Student: The target is a cyanobacterial DUF4346 domain-containing protein: MHKDLLLEDLTAIDHKLSQRYIDLDPKGYFIIYIDQNERLIYAKHFTNVINERGLAVDPETGQVIPVRGKVERTHTTVFSGRTAKELCIKIFEETPDCLVTFLDHAAYLGREFVRAEMALVSGKEYIQD

The starting design is a 71-residue minibinder: MRRRREREELEDLEDMLRDFREFASFLEELIASGKGSKKLKRFFELVLGAEEVYTEEIREVRRRLRRRRRR

A model of the two together, with the target as the first chain:
Amino acid sequence: MHKDLLLEDLTAIDHKLSQRYIDLDPKGYFIIYIDQNERLIYAKHFTNVINERGLAVDPETGQVIPVRGKVERTHTTVFSGRTAKELCIKIFEETPDCLVTFLDHAAYLGREFVRAEMALVSGKEYIQD
Amino acid sequence: MRRRREREELEDLEDMLRDFREFASFLEELIASGKGSKKLKRFFELVLGAEEVYTEEIREVRRRLRRRRRR
Repeated sequence: MHKDLLLEDLTAIDHKLSQRYIDLDPKGYFIIYIDQNERLIYAKHFTNVINERGLAVDPETGQVIPVRGKVERTHTTVFSGRTAKELCIKIFEETPDCLVTFLDHAAYLGREFVRAEMALVSGKEYIQD
Repeated sequence: MRRRREREELEDLEDMLRDFREFASFLEELIASGKGSKKLKRFFELVLGAEEVYTEEIREVRRRLRRRRRR
């Protein structure tokens, strides 16, 4: 019981820690969504500013950004692709600088792009994790 | 009938995974040749993340196909 609980707890804790680094990346963050009619995956990039309480704020308004929803903010760049691979290539080719600080954030984007593609293929709703 | 759709899904997923693996190998070669910029290494991690999801989904589809053989 103790070892089984520890393994599951460590996995859940690891996911939460990775998500926090993703949400607070100094280079910014991505809002990912799909358009079923156009059959496109979109990735919008936004800047981050981290306030003294460790919360991400909109640099223009200073308001705390809700991490888990679509937010009407000025994005820096919008990428789109018909597949996860196309989106990955566009981001790599069209950005001379890195858009992410952490390797875990990059891996997260790869995972989310494929999850979004699978939602398009299956006709299901995509919700960014 | 639905078994045929799942076999087509599996083939599509396997093709997409193969495509990503070839891409990952290309990036790995660039990094090994001394072109391992911070951007390139992060892009490689992104591709590895994508591979992980394809691999997990292929495993799940294969599991569903195995269950249906039980008849």

How does it sit on the target?

Tutor: The complexes are computed models, so every structure and outcome here is a prediction, not a measurement. Two binder helices lie against a mostly helical surface. On the first, Asp19, Phe20 and Phe23 cover the target's Ala84 to Ile89 stretch. On the second, Lys39, Arg42 and Phe43 meet target Phe92 and the loop beyond it, while Leu46, Ala50, Val53 and Tyr54 follow the target helix from Ala106 to Met118. Each variant is compared with the parent, the best design so far.

Student: Is glycine 49 to asparagine likely to strengthen binding?

Tutor: No, it probably weakens it greatly. Gly49, on the second helix, grazes target Ala107, Gly110 and Arg111, and with asparagine no reliable complex emerges. The helices may pass too closely there to admit this side chain.

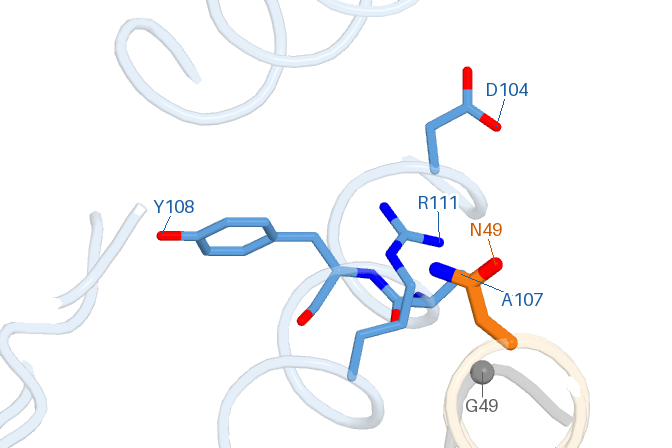
Glycine 49 to asparagine overlaid on the parent's pose, with the old residue gray, the new orange, and target residues including Ala107 and Arg111 blue. Dashes in these pictures mark polar contacts in a single prediction; the text follows the consensus of the predictions, so the two can differ.

Student: Does tyrosine 54 to phenylalanine make this a weaker binder?

Tutor: Yes, it is predicted to be far weaker. Tyr54 rests on target Val114 and Met118 and hydrogen-bonds to Glu117. Phenylalanine lacks only the hydroxyl, yet the binder's placement becomes uncertain, suggesting that this bond matters.

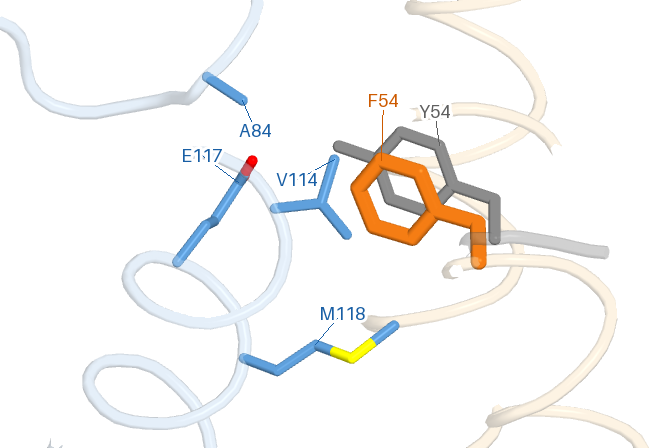
Tyrosine 54 to phenylalanine, with target Val114, Glu117 and Met118.

Student: Would lysine 38 to arginine, with valine 53 to threonine, make the binder better?

Tutor: Probably not; it looks much worse. In the parent, Lys38 only brushes target Cys98, while Val53 lies against target Arg111, Val114 and Met118. The variant has no convincing fit. Threonine's hydroxyl may suit that largely nonpolar patch poorly, but either substitution could be responsible.

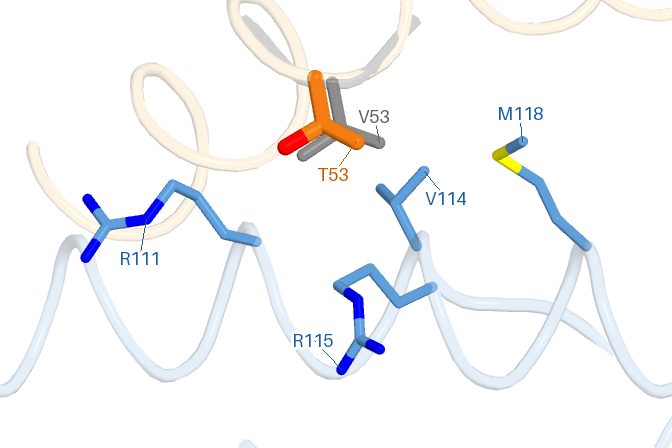
Valine 53 to threonine, with target Arg111, Val114 and Met118.

Student: Leucine 46 to alanine would impair recognition of the target. True?

Tutor: Not true; predicted recognition improves, and this variant becomes the parent. Leu46 touches target Cys88, Ala106, Leu109, Gly110 and Phe113, whereas alanine meets Phe92 and Ala106. Binder Lys39 also moves a hydrogen bond from the backbone of target Phe92 to that of Glu93. Perhaps the smaller residue lets the helix settle more comfortably, despite touching less.

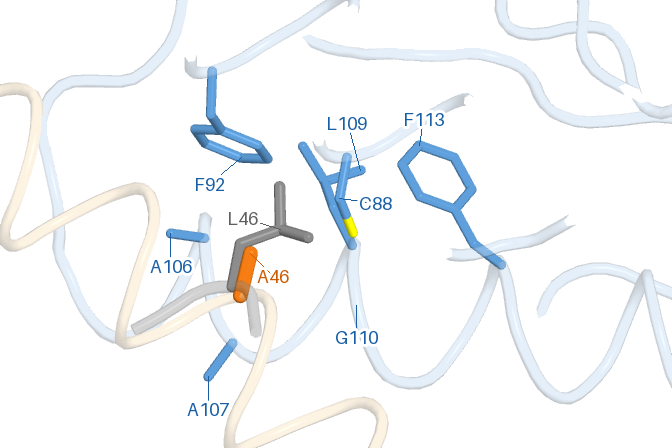
Leucine 46 to alanine, with target Cys88, Phe92, Ala106 and Phe113.

Student: Will tyrosine 54 to histidine let the binder engage more strongly?

Tutor: No, far less strongly, by prediction, and no dependable arrangement remains. Histidine can form hydrogen bonds, but it is shorter and may be unable to reach target Glu117 while covering Val114 as tyrosine does.

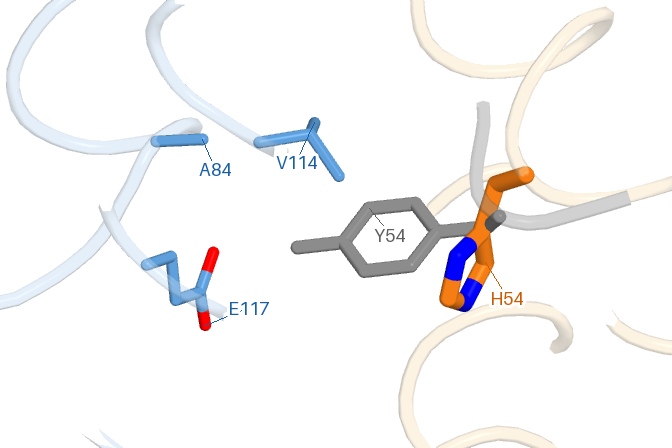
Tyrosine 54 to histidine on the parent's pose, with target Val114 and Glu117.

Student: Does the aspartate 12 to tyrosine variant outperform the parent at binding?

Tutor: Yes, it is predicted to, and it becomes the parent. Asp12, on the first helix, has no lasting target contact. Tyrosine hydrogen-bonds to target Glu117 and leans on Val121. An acid that could repel Glu117 thus gives way to a hydrogen-bond donor, which plausibly explains the gain.

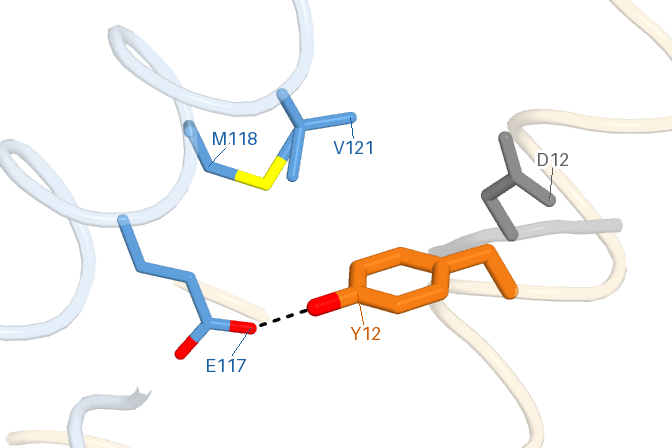
Aspartate 12 to tyrosine, with target Glu117, Met118 and Val121.

Student: Is lysine 41 to arginine likely to strengthen binding?

Tutor: No, it is probably neutral, so Lys41 stays. Both side chains are positive, and both merely skim target Leu103.

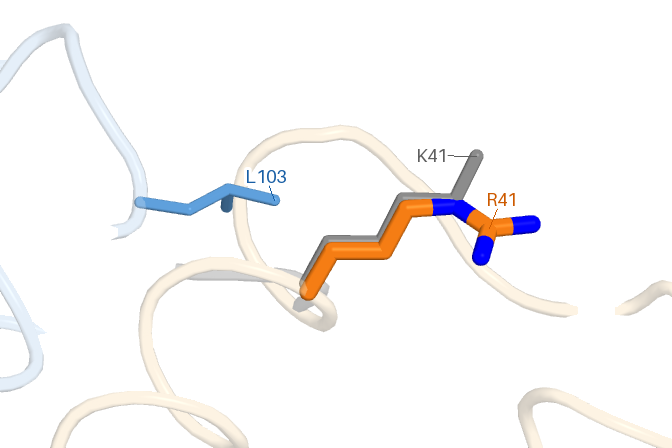
Lysine 41 to arginine, with target Leu103.

Student: Does glycine 49 to tyrosine make this a weaker binder?

Tutor: Yes, much weaker in the models. Where glycine lightly meets the target helix, tyrosine presses on target Ala107, and some contacts appear elsewhere. As with asparagine, I infer that added bulk hinders the close approach of the helices.

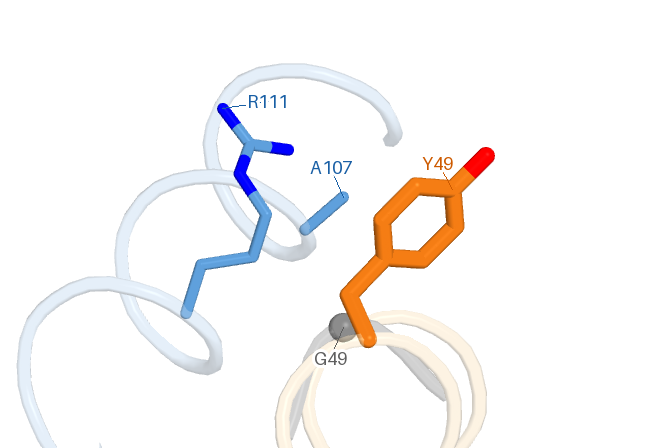
Glycine 49 to tyrosine, with target Ala107 and Arg111.

Student: Would alanine 50 to isoleucine make the binder better?

Tutor: Probably not; it looks worse. Ala50 sits over target Gly110, and isoleucine also reaches Ala84 and Val114. However, binder Tyr12 loses its hydrogen bond to target Glu117, and binder Asp19 its salt bridge to target Lys85. The larger side chain may lever the first helix away.

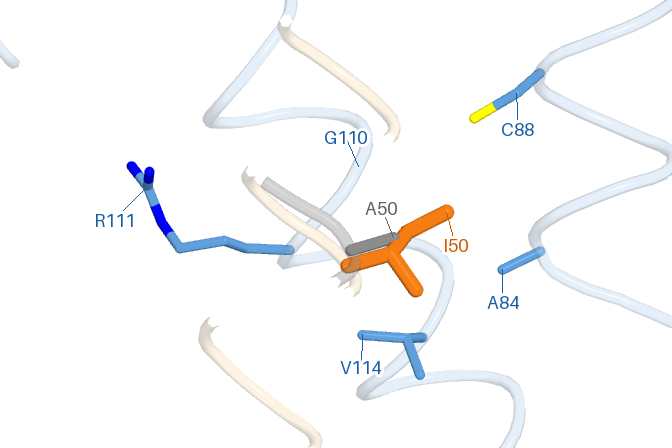
Alanine 50 to isoleucine, with target Ala84, Gly110 and Val114.

Student: Arginine 42 to glutamate would impair recognition. True?

Tutor: True, predicted recognition is severely impaired. Arg42 lies along target Phe92 and Cys98 and hydrogen-bonds to the backbone of Val100 and Thr101. Glutamate trades all this for contact with target Leu103. A negative charge may be unwelcome beside the loop's carbonyl oxygens and nonpolar side chains.

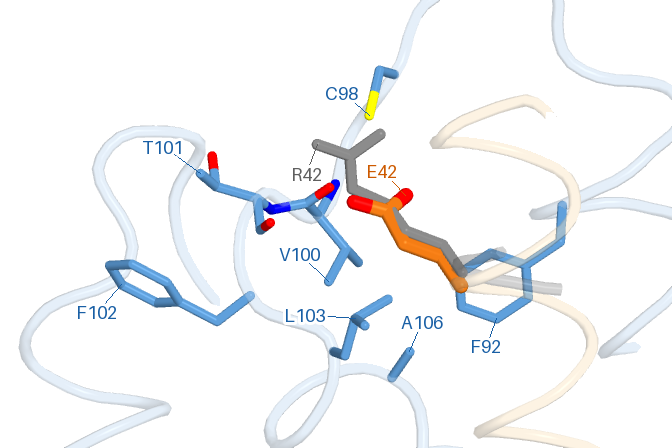
Arginine 42 to glutamate, with target Phe92, Val100, Thr101 and Leu103.

Student: Will glutamate 45 to lysine let the binder engage more strongly?

Tutor: No, it is expected to engage about as strongly, so Glu45 stays. Either residue rests against target Leu103, presumably through its carbon chain, which would make the charge unimportant.

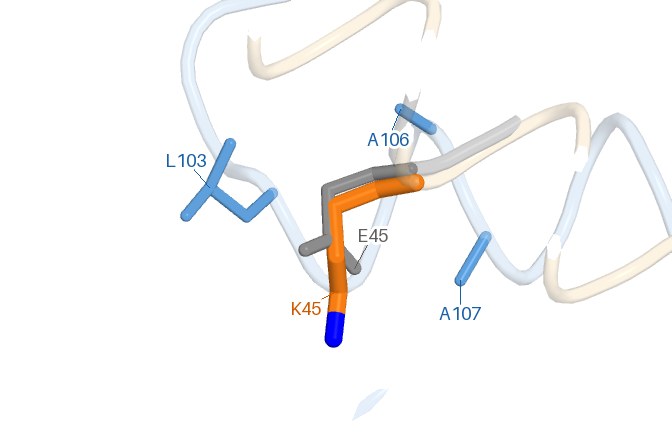
Glutamate 45 to lysine, with target Leu103, Ala106 and Ala107.

Student: Does the variant with arginine 42 to leucine and tyrosine 54 to arginine outperform the parent?

Tutor: No, it is predicted to underperform. Leu42 keeps nonpolar contact around target Phe92 but cannot form arginine's hydrogen bonds to the loop. Arg54 loses tyrosine's hold on target Val114 and Glu117. New bonds from the first helix to target Ser122 apparently fail to compensate, and the two substitutions' effects cannot be separated.

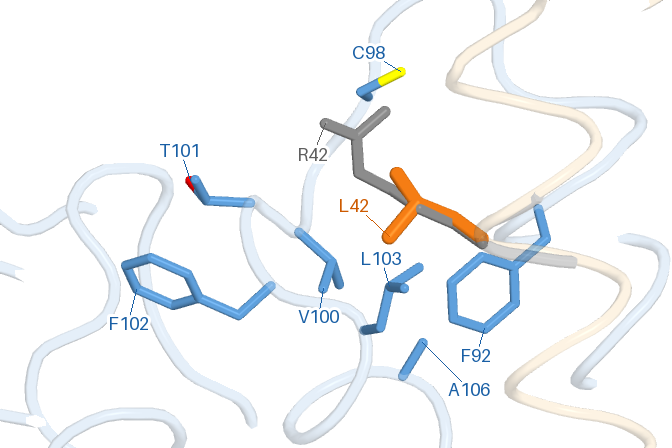
Arginine 42 to leucine, with target Phe92, Cys98, Val100 and Leu103.

Student: Is valine 53 to lysine likely to strengthen binding?

Tutor: No, it probably weakens it sharply. Val53 fits against target Arg111 and Val114, whereas the variant sits differently, with Lys53 just grazing target Leu17. A long, positive side chain seems a poor match beside Arg111.

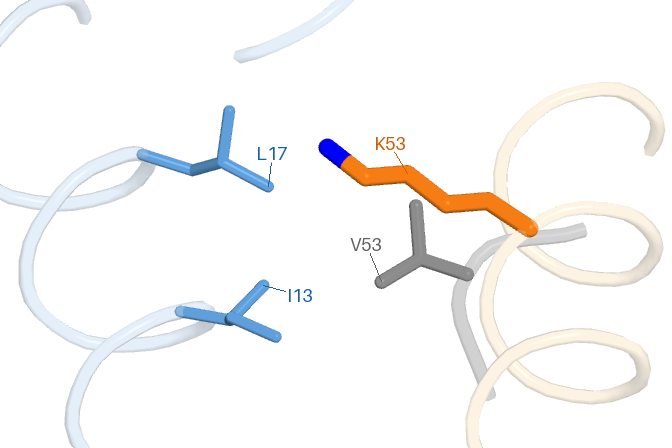
Valine 53 to lysine, with the parent overlaid on the new pose near target Ile13 and Leu17.

Student: Does glutamate 52 to methionine make this a weaker binder?

Tutor: No, predicted binding is essentially unchanged, and the parent stays. Glu52 forms a salt bridge with target Arg111 in the starting design but hardly touches it in this parent. Methionine lies against that arginine without evident benefit.

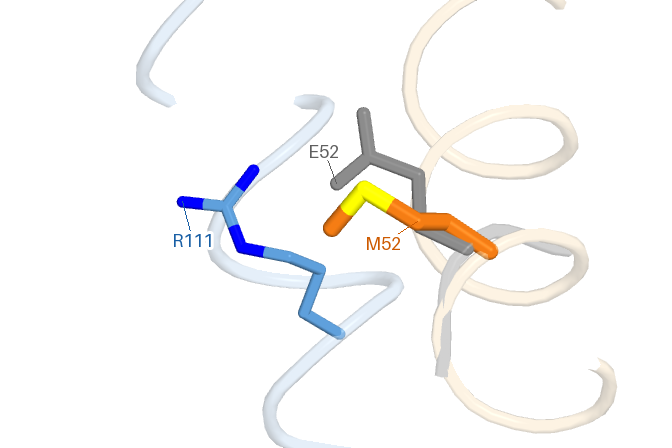
Glutamate 52 to methionine, with target Arg111.

Student: Would alanine 50 to arginine make the binder better?

Tutor: Probably not; it looks far worse, with no trustworthy bound structure. Taken with isoleucine, this suggests that the space over target Gly110 suits a methyl group and little more.

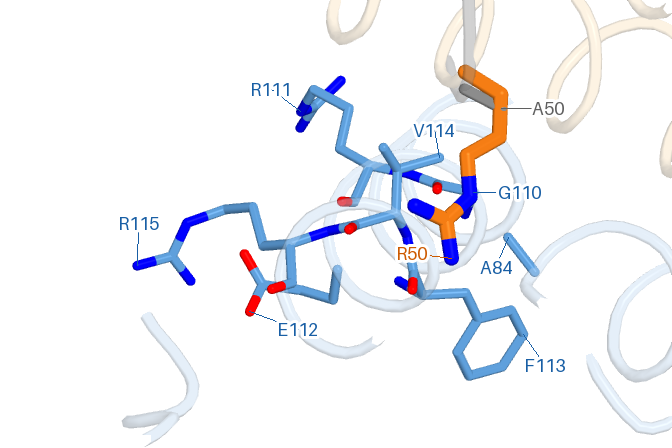
Alanine 50 to arginine on the parent's pose, with target Gly110, Arg111 and Val114.

Student: Tyrosine 12 to isoleucine, with phenylalanine 23 to tyrosine, would impair recognition. True?

Tutor: True, and the predicted loss is large. Ile12 gives up tyrosine's contacts with target Glu117 and Val121. Tyr23 keeps phenylalanine's place against target Lys85 and Ile89, adding a hydrogen bond to Glu93. Losing Tyr12 plausibly contributes, given its earlier benefit, but neither substitution is tested alone.

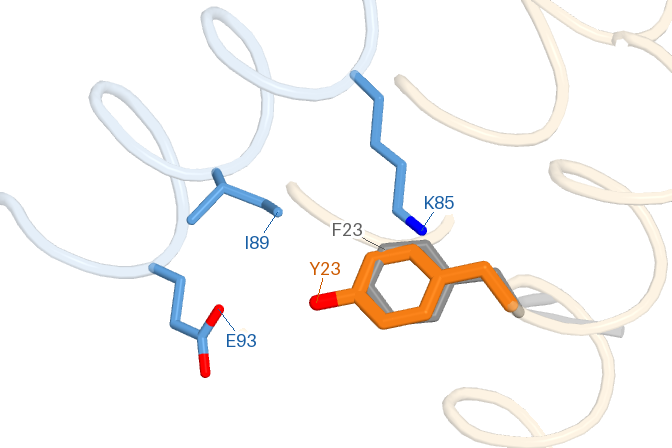
Phenylalanine 23 to tyrosine, with target Lys85, Ile89 and Glu93.

Student: Will glutamate 9 to isoleucine, with arginine 42 to alanine, let the binder engage more strongly?

Tutor: Yes, more strongly in the models, and both pass into the parent. Glu9, on the first helix, has no consistent target partner, while isoleucine finds nonpolar contact with target Val121. Ala42 still touches target Phe92 but gives up arginine's bonds to the loop. Binder Lys38 and Lys39 now hydrogen-bond to the target backbone at Thr101 and Pro96 respectively, perhaps taking over that role. The credit belongs to the pair.

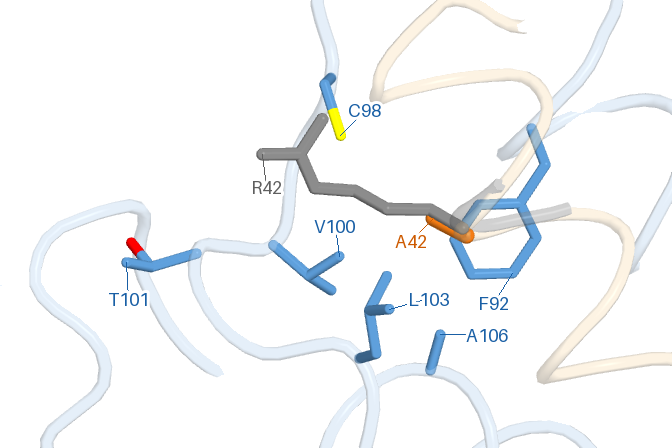
Arginine 42 to alanine, with target Phe92, Cys98, Val100 and Thr101.

Student: Does the glutamate 57 to tryptophan variant outperform the parent?

Tutor: No, it is predicted to underperform badly. Glu57, on the second helix, touches target Met118. Tryptophan meets target Ile13 instead, the binder shifts, and its Lys38 loses the bond to target Thr101. The large ring may not fit the earlier arrangement.

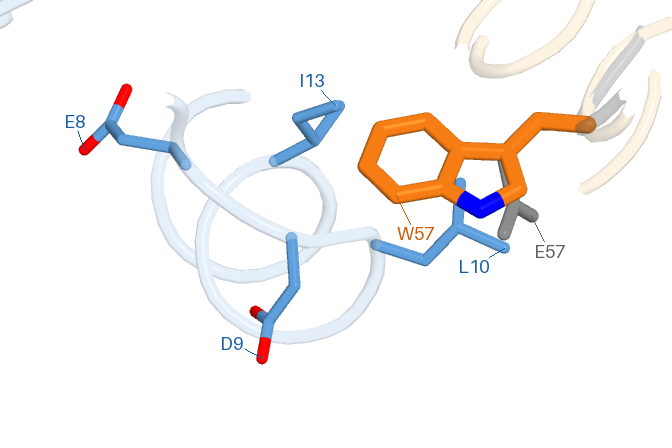
Glutamate 57 to tryptophan, with the parent overlaid on the new pose near target Leu10 and Ile13.

Student: Which design is best overall?

Tutor: The one combining leucine 46 to alanine, aspartate 12 to tyrosine, glutamate 9 to isoleucine and arginine 42 to alanine. It is predicted to bind far better than the starting design, with a confidently modelled interface. Its sequence is: MRRRREREILEYLEDMLRDFREFASFLEELIASGKGSKKLKAFFEAVLGAEEVYTEEIREVRRRLRRRRRR

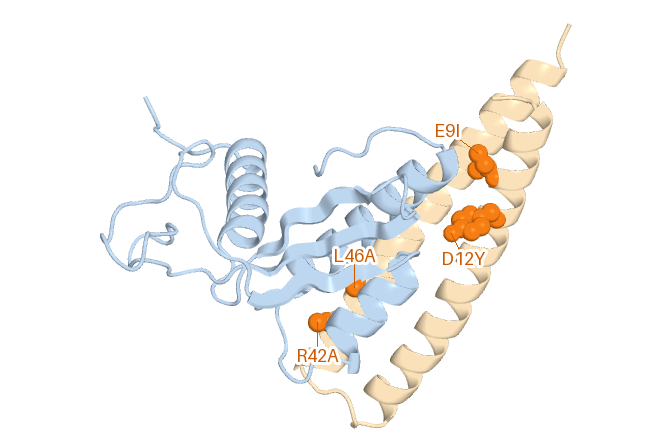
The final complex, with the target pale blue, the binder pale orange and the substituted side chains as orange spheres.

Student: So what does this target want from a binder?

Tutor: On the first helix, the predictions favor nonpolar Ile9 and Leu13 against target Val121 and Met118, Phe20 and Phe23 around target Lys85, and acidic Asp19 pairing with that lysine. They favor tyrosines at binder positions 12 and 54, both hydrogen-bonding to target Glu117.

Along the second helix, they favor small residues at 46, 49 and 50, flanked by aromatic Phe43 and compact, nonpolar Val53. Lys38 and Lys39 bond to the backbone of the target's loop, with Ala42 nearby, supported only in combination with Ile9. Binder positions 41, 45 and 52 tolerate the substitutions tried. The predictions disfavor bulk at 49, 50 or 57, an acid at 42, lysine at 53 and replacing Tyr54, even when a variant gains contacts elsewhere.